User: The target is an XRE family transcriptional regulator from Bacteroidota: MNGKKKSKEPKTLLEDQQEIIQKIGDRIKELRISQGHTSSEKFAFENEIDRAQYGRYERGTDMRISTLVRVLRALNIDIETFFSEGFKDKK

The starting nanobody is: QVQLVETGGGLVQAGGSLRLSCAASGSNISNYYMGWFRQAPGKEREFVATIASKGARTYYADSVKGRFTISRDNGKNMVYLQMHSLKPEDTAIYYCAAFDLSYDEDDDVEYYWGQGTQVTVSS

Predicted complex (target, then binder):
Amino acid sequence: MNGKKKSKEPKTLLEDQQEIIQKIGDRIKELRISQGHTSSEKFAFENEIDRAQYGRYERGTDMRISTLVRVLRALNIDIETFFSEGFKDKK
Amino acid sequence: QVQLVETGGGLVQAGGSLRLSCAASGSNISNYYMGWFRQAPGKEREFVATIASKGARTYYADSVKGRFTISRDNGKNMVYLQMHSLKPEDTAIYYCAAFDLSYDEDDDVEYYWGQGTQVTVSS
Repeated sequence: MNGKKKSKEPKTLLEDQQEIIQKIGDRIKELRISQGHTSSEKFAFENEIDRAQYGRYERGTDMRISTLVRVLRALNIDIETFFSEGFKDKK
Repeated sequence: QVQLVETGGGLVQAGGSLRLSCAASGSNISNYYMGWFRQAPGKEREFVATIASKGARTYYADSVKGRFTISRDNGKNMVYLQMHSLKPEDTAIYYCAAFDLSYDEDDDVEYYWGQGTQVTVSS
């Protein structure tokens, strides 16, 4: 029996980074919706965030730290609170 | 589908307390995020508090942090807003809202709204 297993390069830290980026996007969407901002396009426009890019941030696209800070200010949450739940390593 | 009815509003002196209740029917709220919003005369509706469908995650507007507490009882299909240290600025119609975040491909989410309950805080 010699079925060849799928072969690919060892996974790098990028997969772990993408998991965190996805969690950030999910939390941003949760906060926007929780605060009554039903339209992502309108929210982005009102806060001077690129409308096309903002939707991608919520879906898990990487962003500059400066962009994240702008988004968090628009959501009236400080960065310490934003990361206080759901981002801790399991022990 | 889900229908929401708020109760517990009324007239209260500044510094007083009220507890608002939101009774849900037509659907079980255990899968919904639940929230309280308010609208003062001549102003746009504003966010007050939201509580996640699962877990204990809550969000509050800065103007009410430390004074208001949102809670839910999924077994009774109820959501509550406990209000303390009320100020005249809290005078508004308070609305219960429900929304579902399970649709990953939809960037926009529809809210289900109650009819509102009036809270009036006199000085």

How does it sit?

Advisor: The structures are computed, and every statement about binding is a prediction from a modeled interface, not a measurement. Numbering runs sequentially along each chain, without an antibody scheme.

Binder Y33 and Y59 hydrogen-bond to target E30, on a helix. Binder R57 forms a salt bridge with E30, though it lies near the target's positive R27. CDR3 residues F99, L101, V109 and Y111 surround target I33, while framework F37 and F47 cover target S34 through G36.

User: What does F99->L/D106->S do to the nanobody?

Advisor: F99 rests against target I33 and S34, and D106 has a backbone hydrogen bond with target K29. The mutant scores far below the start, with no reliable pose. Losing the aromatic ring may loosen packing, but the two mutations cannot be separated.

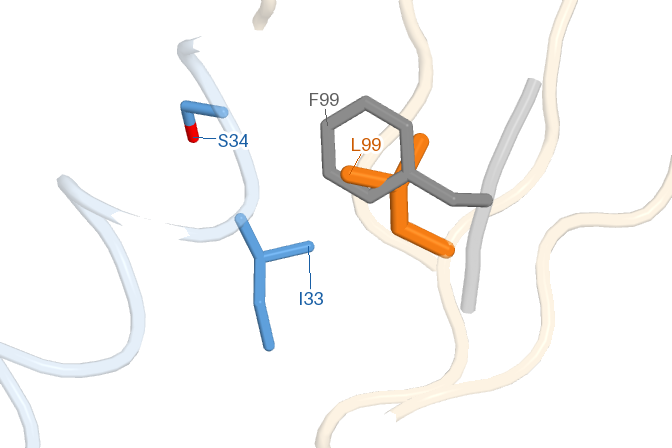
F99->L beside target I33 and S34, with the old side chain gray, the new one orange and target residues blue. These views use one predicted model apiece and draw its polar contacts as dashes; the text counts only contacts that most of the models share.

User: And Y59->L/F99->P?

Advisor: Besides bonding to target E30, Y59 touches target L31 and S34, next to F99's patch. Predicted binding is greatly reduced, and placement is uncertain. Leucine cannot supply tyrosine's hydrogen bond, and proline may distort CDR3.

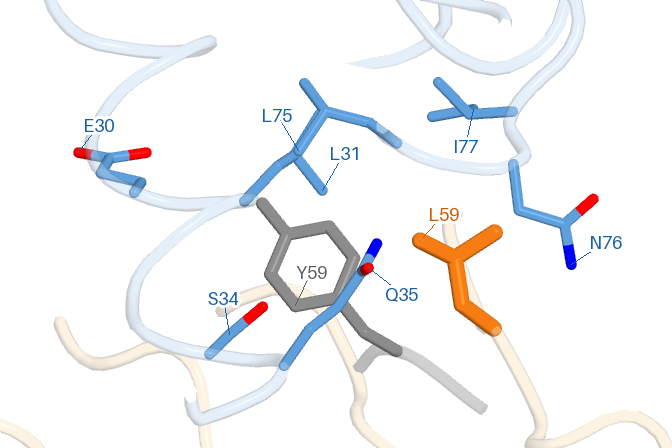
Y59->L near target E30, L31 and S34.

User: What about Y59->N/Y103->F/D106->R?

Advisor: Y59 engages target E30, while Y103 and D106 have backbone hydrogen bonds with target K29. This ranks far worse and gives no dependable structure. Asparagine may be too short, and arginine may be repelled by K29.

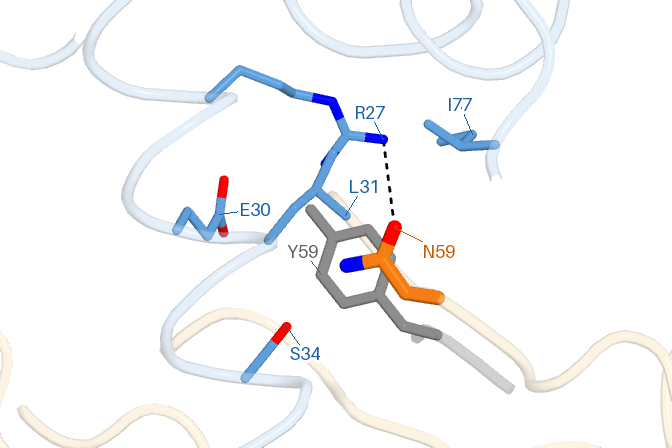
Y59->N with target R27, E30, L31 and S34.

User: How does R57->P/F99->W/Y111->L fare?

Advisor: R57 pairs with target E30, and F99 covers target I33. Y111 hydrogen-bonds to that isoleucine's backbone and lies along target G36 and T38. The mutations are expected to reduce affinity sharply. Without a trustworthy pose, a lost salt bridge and disturbed packing are only plausible causes.

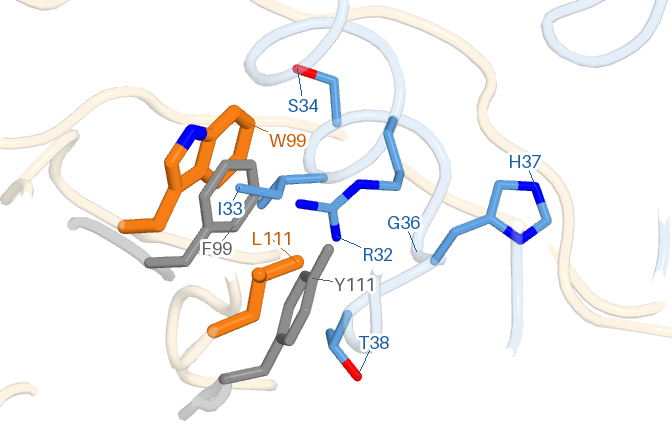
Y111->L/F99->W around target I33, S34, G36 and T38.

User: And T50->S/R57->S/F99->Q?

Advisor: T50 hydrogen-bonds to the backbone of target S34, R57 pairs with target E30, and F99 meets target I33. The mutant ranks far worse, its position unresolved. Smaller or more polar side chains probably cover this helix poorly.

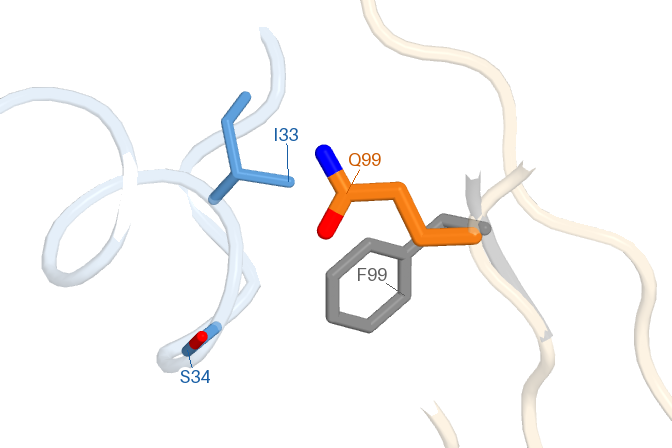
F99->Q overlaid on the starting pose beside target I33 and S34.

User: What happens with T50->S/D107->W/D108->L/Y111->D?

Advisor: T50 contacts target S34, and Y111 target I33. D107 has a backbone hydrogen bond with target R32 and a salt bridge with target R59; D108 grazes the target around T38. This combination is predicted to weaken binding greatly. No clear pose emerges, but putting aspartate against hydrophobic I33 could be costly.

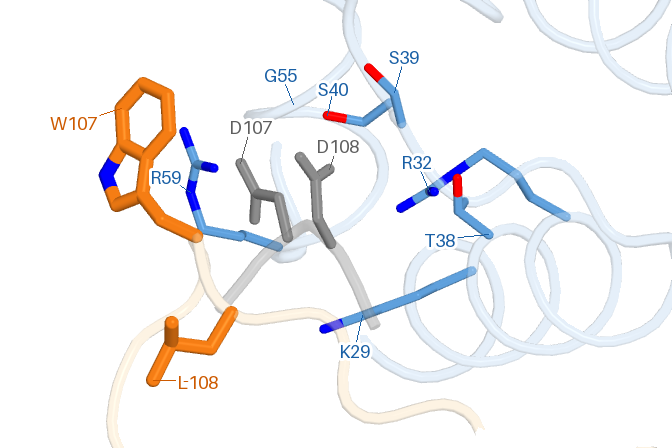
D107->W/D108->L overlaid on the starting pose near target R32, T38 and R59.

User: And L101->F/V109->M?

Advisor: Both original residues touch target I33, and L101 also meets target E30. The mutant scores far below the start and cannot be placed reliably. Both replacements remain hydrophobic, so their extra bulk may be the problem.

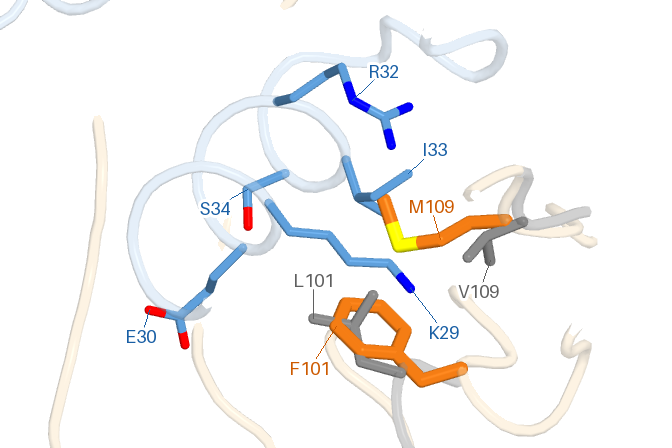
L101->F/V109->M overlaid on the starting pose around target E30 and I33.

User: What about L101->I/Y103->F/D107->E/V109->T?

Advisor: L101 and V109 flank target I33, Y103 bonds with target K29, and D107 engages target R32 and R59. Predicted binding is improved, making this the incumbent, the design that further mutations build on.

I101 adds contact with target K29, F103 settles against target D26 and E30, and T109 stays on I33. E107 has no stable partner, but binder D106 takes over the salt bridge to R59. Binder E105 gains a backbone hydrogen bond with K29, while binder Y59 loses contact with target S34. The loop seems to fit better, though no single mutation can take credit.

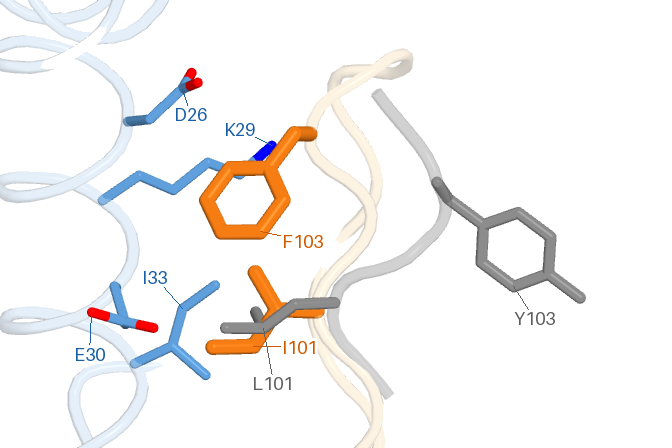
L101->I/Y103->F with target D26, K29, E30 and I33.

User: How does S102->D/E105->S/Y111->F fare?

Advisor: S102 and E105 have backbone hydrogen bonds with target K29, and Y111 bonds to target I33's backbone. The mutant ranks better and becomes the incumbent.

Both K29 bonds persist. F111 loses the hydrogen bond but still covers target I33, G36 and T38, suggesting the ring matters more than the hydroxyl. Binder D108 now leans on target T38 and S39, while binder I101 slips away from K29.

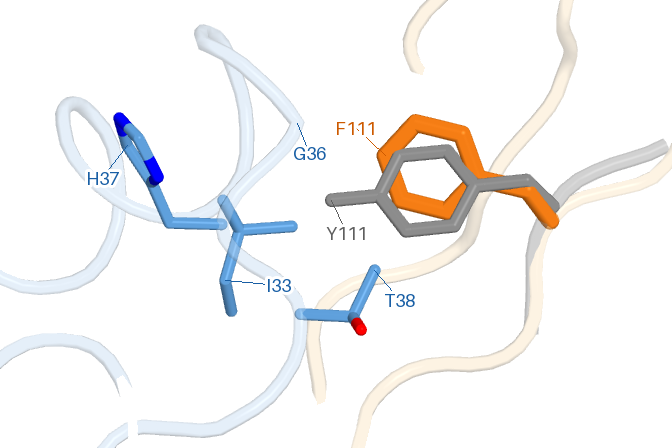
Y111->F beside target I33, G36, H37 and T38.

User: And Y59->H/D102->R/F103->K?

Advisor: Y59 bonds with target E30 and D102 with target K29; F103 covers target D26 and E30. This scores far below the incumbent, without a credible pose. Two new positive charges near K29 may be unfavorable, and histidine may not match tyrosine's reach.

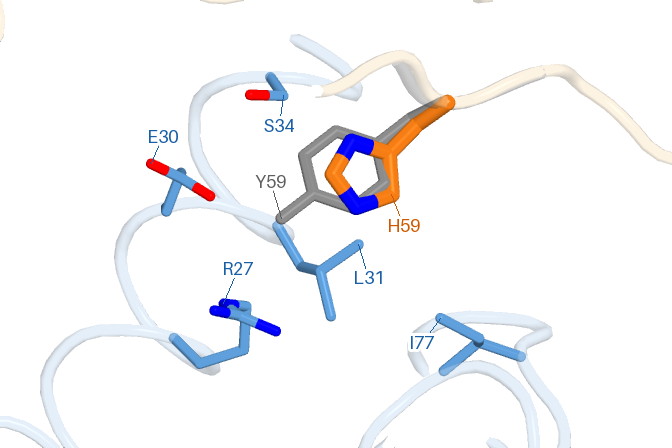
Y59->H overlaid on the incumbent's pose near target R27, E30 and S34.

User: What does R57->L/D102->L/F103->S do?

Advisor: R57 and F103 both meet target E30, while D102 bonds with target K29. Affinity is expected to be much reduced. The geometry is uncertain, but removing a salt bridge and an aromatic contact together could explain it.

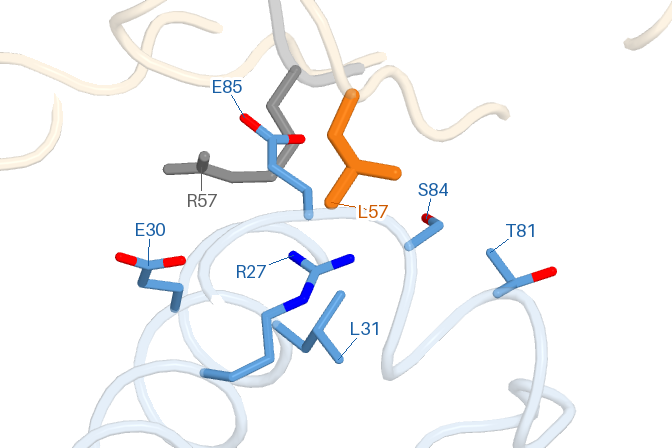
R57->L near target R27, E30 and E85.

User: And N28->G/D100->L?

Advisor: Neither N28 in CDR1 nor D100 in CDR3 consistently touches the target. The pair is predicted to strengthen binding and is carried forward. Neither new residue makes a lasting contact, although binder I101 regains target K29. The contacts explain little here; an effect on loop shape is possible.

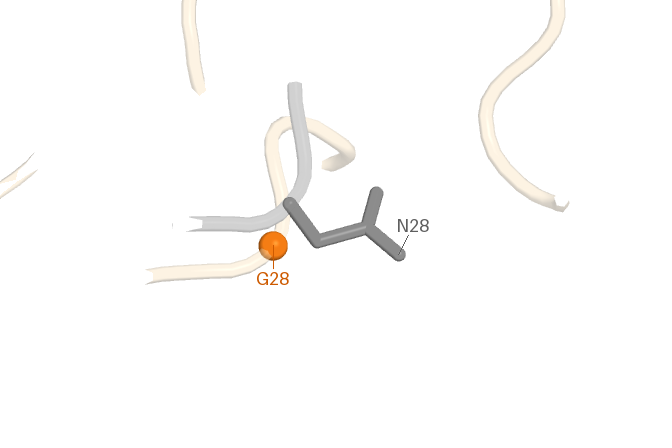
N28->G, with no target residue close enough to draw.

User: What about Y33->R/T50->E/Y59->F/S105->K?

Advisor: Both tyrosines hydrogen-bond to target E30, and Y59 now also to target R27. T50 bonds with target S34, and S105 with target K29. The mutant ranks far worse, with no convincing arrangement. Losing both tyrosine hydroxyls may undo the network around E30, and lysine may repel K29.

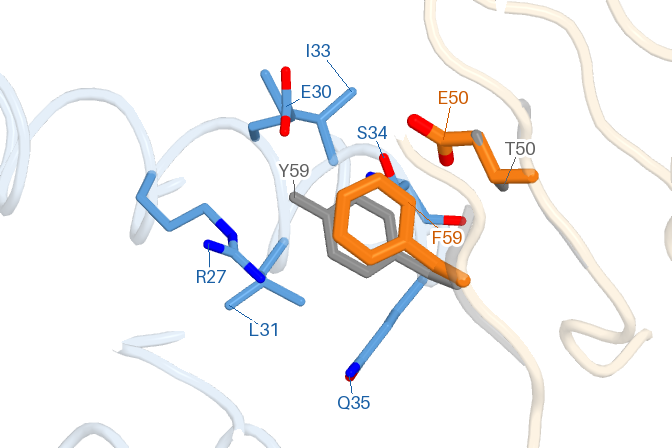
Y59->F/T50->E overlaid on the incumbent's pose near target R27, E30 and S34.

User: And Y33->T/S105->R/D108->G/T109->L?

Advisor: Y33 bonds with target E30 and S105 with target K29. D108 contacts target T38 and S39; T109 touches target I33 and pairs backbone to backbone with T38. Predicted binding is sharply reduced. Placement is unreliable, but threonine may fall short of E30, and leucine may crowd I33.

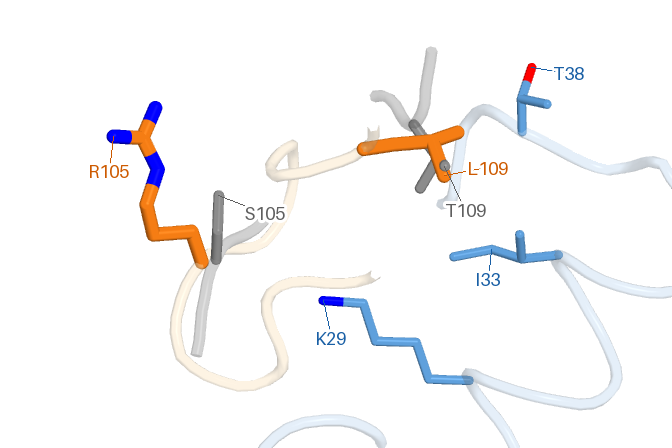
T109->L/S105->R with target K29, I33 and T38.

User: What happens with A52->Y/R57->S?

Advisor: A52 only brushes target E30, while R57 forms its salt bridge there and lies against target R27. The mutant scores below the incumbent. Y52 presses on E30 and S57 hydrogen-bonds to target E85, but binder Y59 loses packing with target R27 and S34. The gains apparently do not repay the lost bridge and packing.

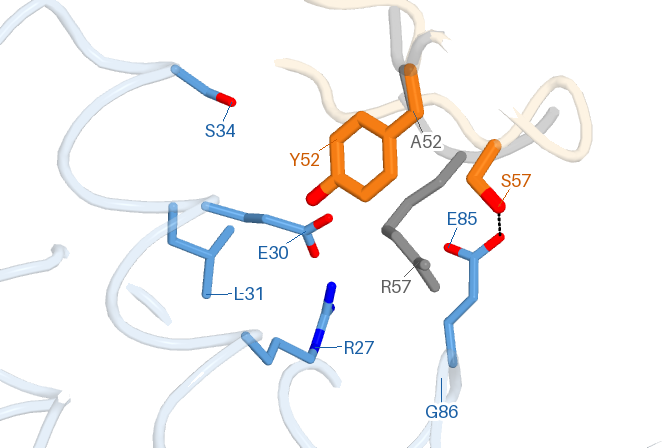
R57->S/A52->Y near target R27, E30 and E85.

User: And T50->S/F103->Q/D108->T?

Advisor: T50 sits on target S34, F103 on target D26 and E30, and D108 on target T38 and S39. This is predicted to weaken binding considerably, and no firm pose results. Losing T50's methyl group and F103's ring may leave too little packing.

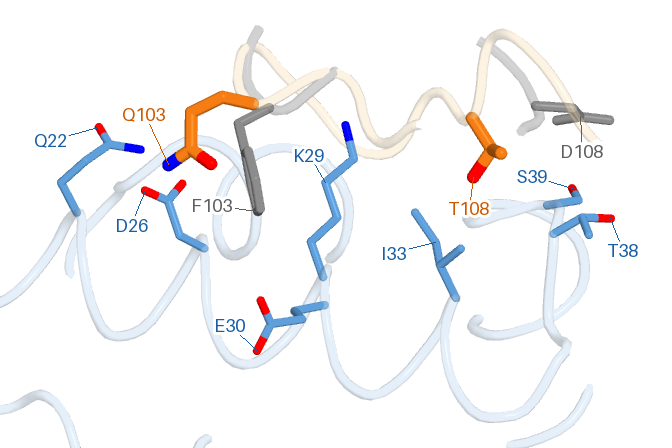
F103->Q/D108->T overlaid on the incumbent's pose near target D26, E30, T38 and S39.

User: How does D102->G/F103->L/D106->K/D108->N fare?

Advisor: In that order, the original residues contact target K29, D26 and E30, R59, and T38 and S39. The mutant ranks far worse.

G102 keeps the backbone bond with K29, but binder S105 loses its own. L103 merely skims K29, N108 hardly reaches T38, and K106 has no steady partner. Charge reversal opposite target R59 probably combines with thinner packing to loosen CDR3.

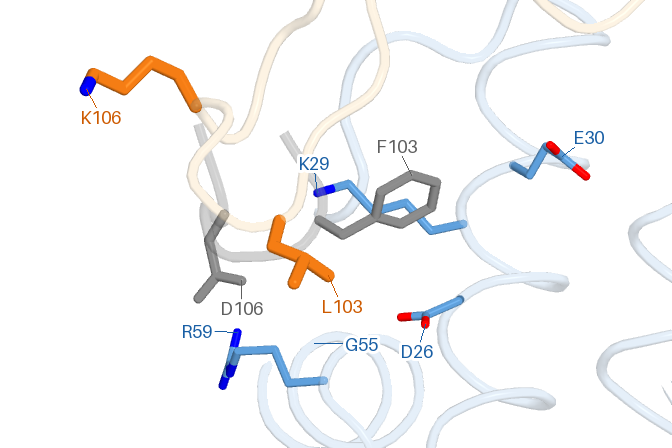
F103->L/D106->K with target D26, K29, E30 and R59.

User: What about Y33->I/R57->Y/F99->M/D108->Q?

Advisor: Y33 and R57 hold target E30, F99 covers target I33 and S34, and D108 meets target T38 and S39. These mutations are expected to reduce affinity greatly. The pose is doubtful, but E30 would lose two polar partners, a likely cost.

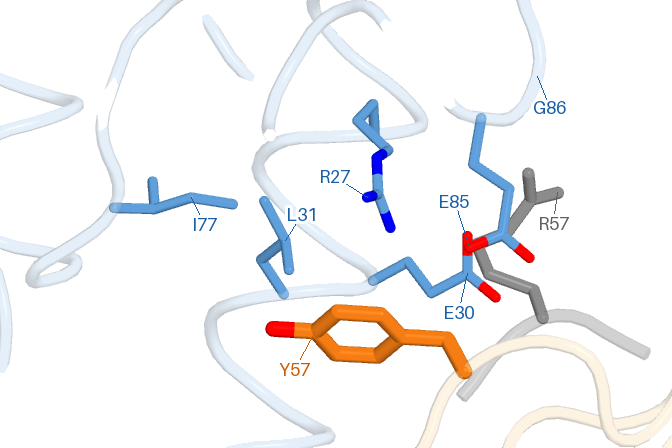
R57->Y near target R27, E30 and E85.

User: And Y33->D/F99->L/S105->T?

Advisor: Y33 bonds with target E30, F99 rests on target I33 and S34, and S105 bonds with target K29. The mutant scores far below the incumbent and lacks a dependable pose. Aspartate may repel E30, while leucine may cover less of the helix.

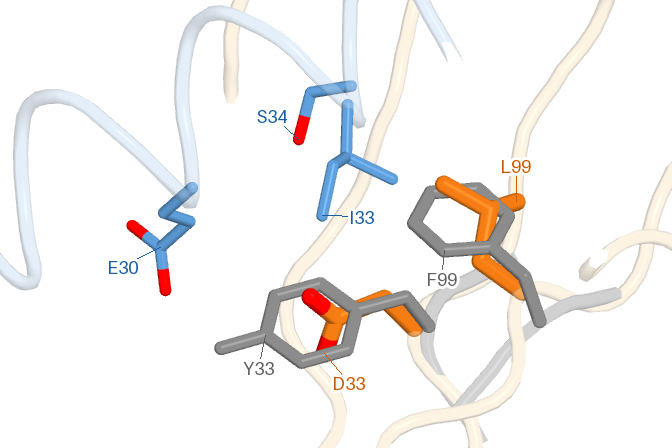
F99->L/Y33->D overlaid on the incumbent's pose beside target E30, I33 and S34.

User: Which design ranks best overall, and what does this target want?

Advisor: The best combines L101->I/Y103->F/D107->E/V109->T, S102->D/E105->S/Y111->F and N28->G/D100->L. It scores far above the start, with a moderately confident predicted interface.

Its sequence is: QVQLVETGGGLVQAGGSLRLSCAASGSGISNYYMGWFRQAPGKEREFVATIASKGARTYYADSVKGRFTISRDNGKNMVYLQMHSLKPEDTAIYYCAAFLIDFDSDEDTEFYWGQGTQVTVSS

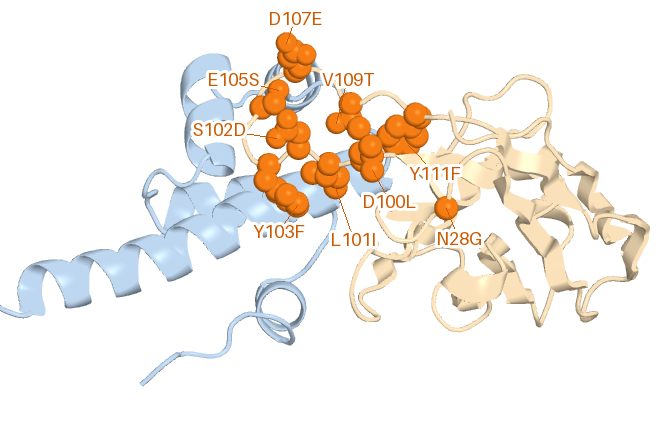
The final complex, with the target pale blue, the binder pale orange and side chains that differ from the start as orange spheres.

Because mutations come in groups, preferences at single positions are inferences. The predictions favor surrounding target E30 with hydrogen-bonding binder Y33 and Y59 and positive R57. Around target I33, they favor binder rings at 99 and 111 and compact, branched I101 and T109. Binder T50, F37 and F47 cover target S34 through G36, though the two framework residues are never varied.

Elsewhere in CDR3, they favor F103 against target D26 and E30, acidic D106 opposite target R59, and D108 beside target T38 and S39, with D102 and S105 keeping backbone bonds to target K29. They disfavor removing E30's polar partners, replacing binder F99, adding bulk at binder 101 and 109, and introducing positive charge along binder 102 to 106.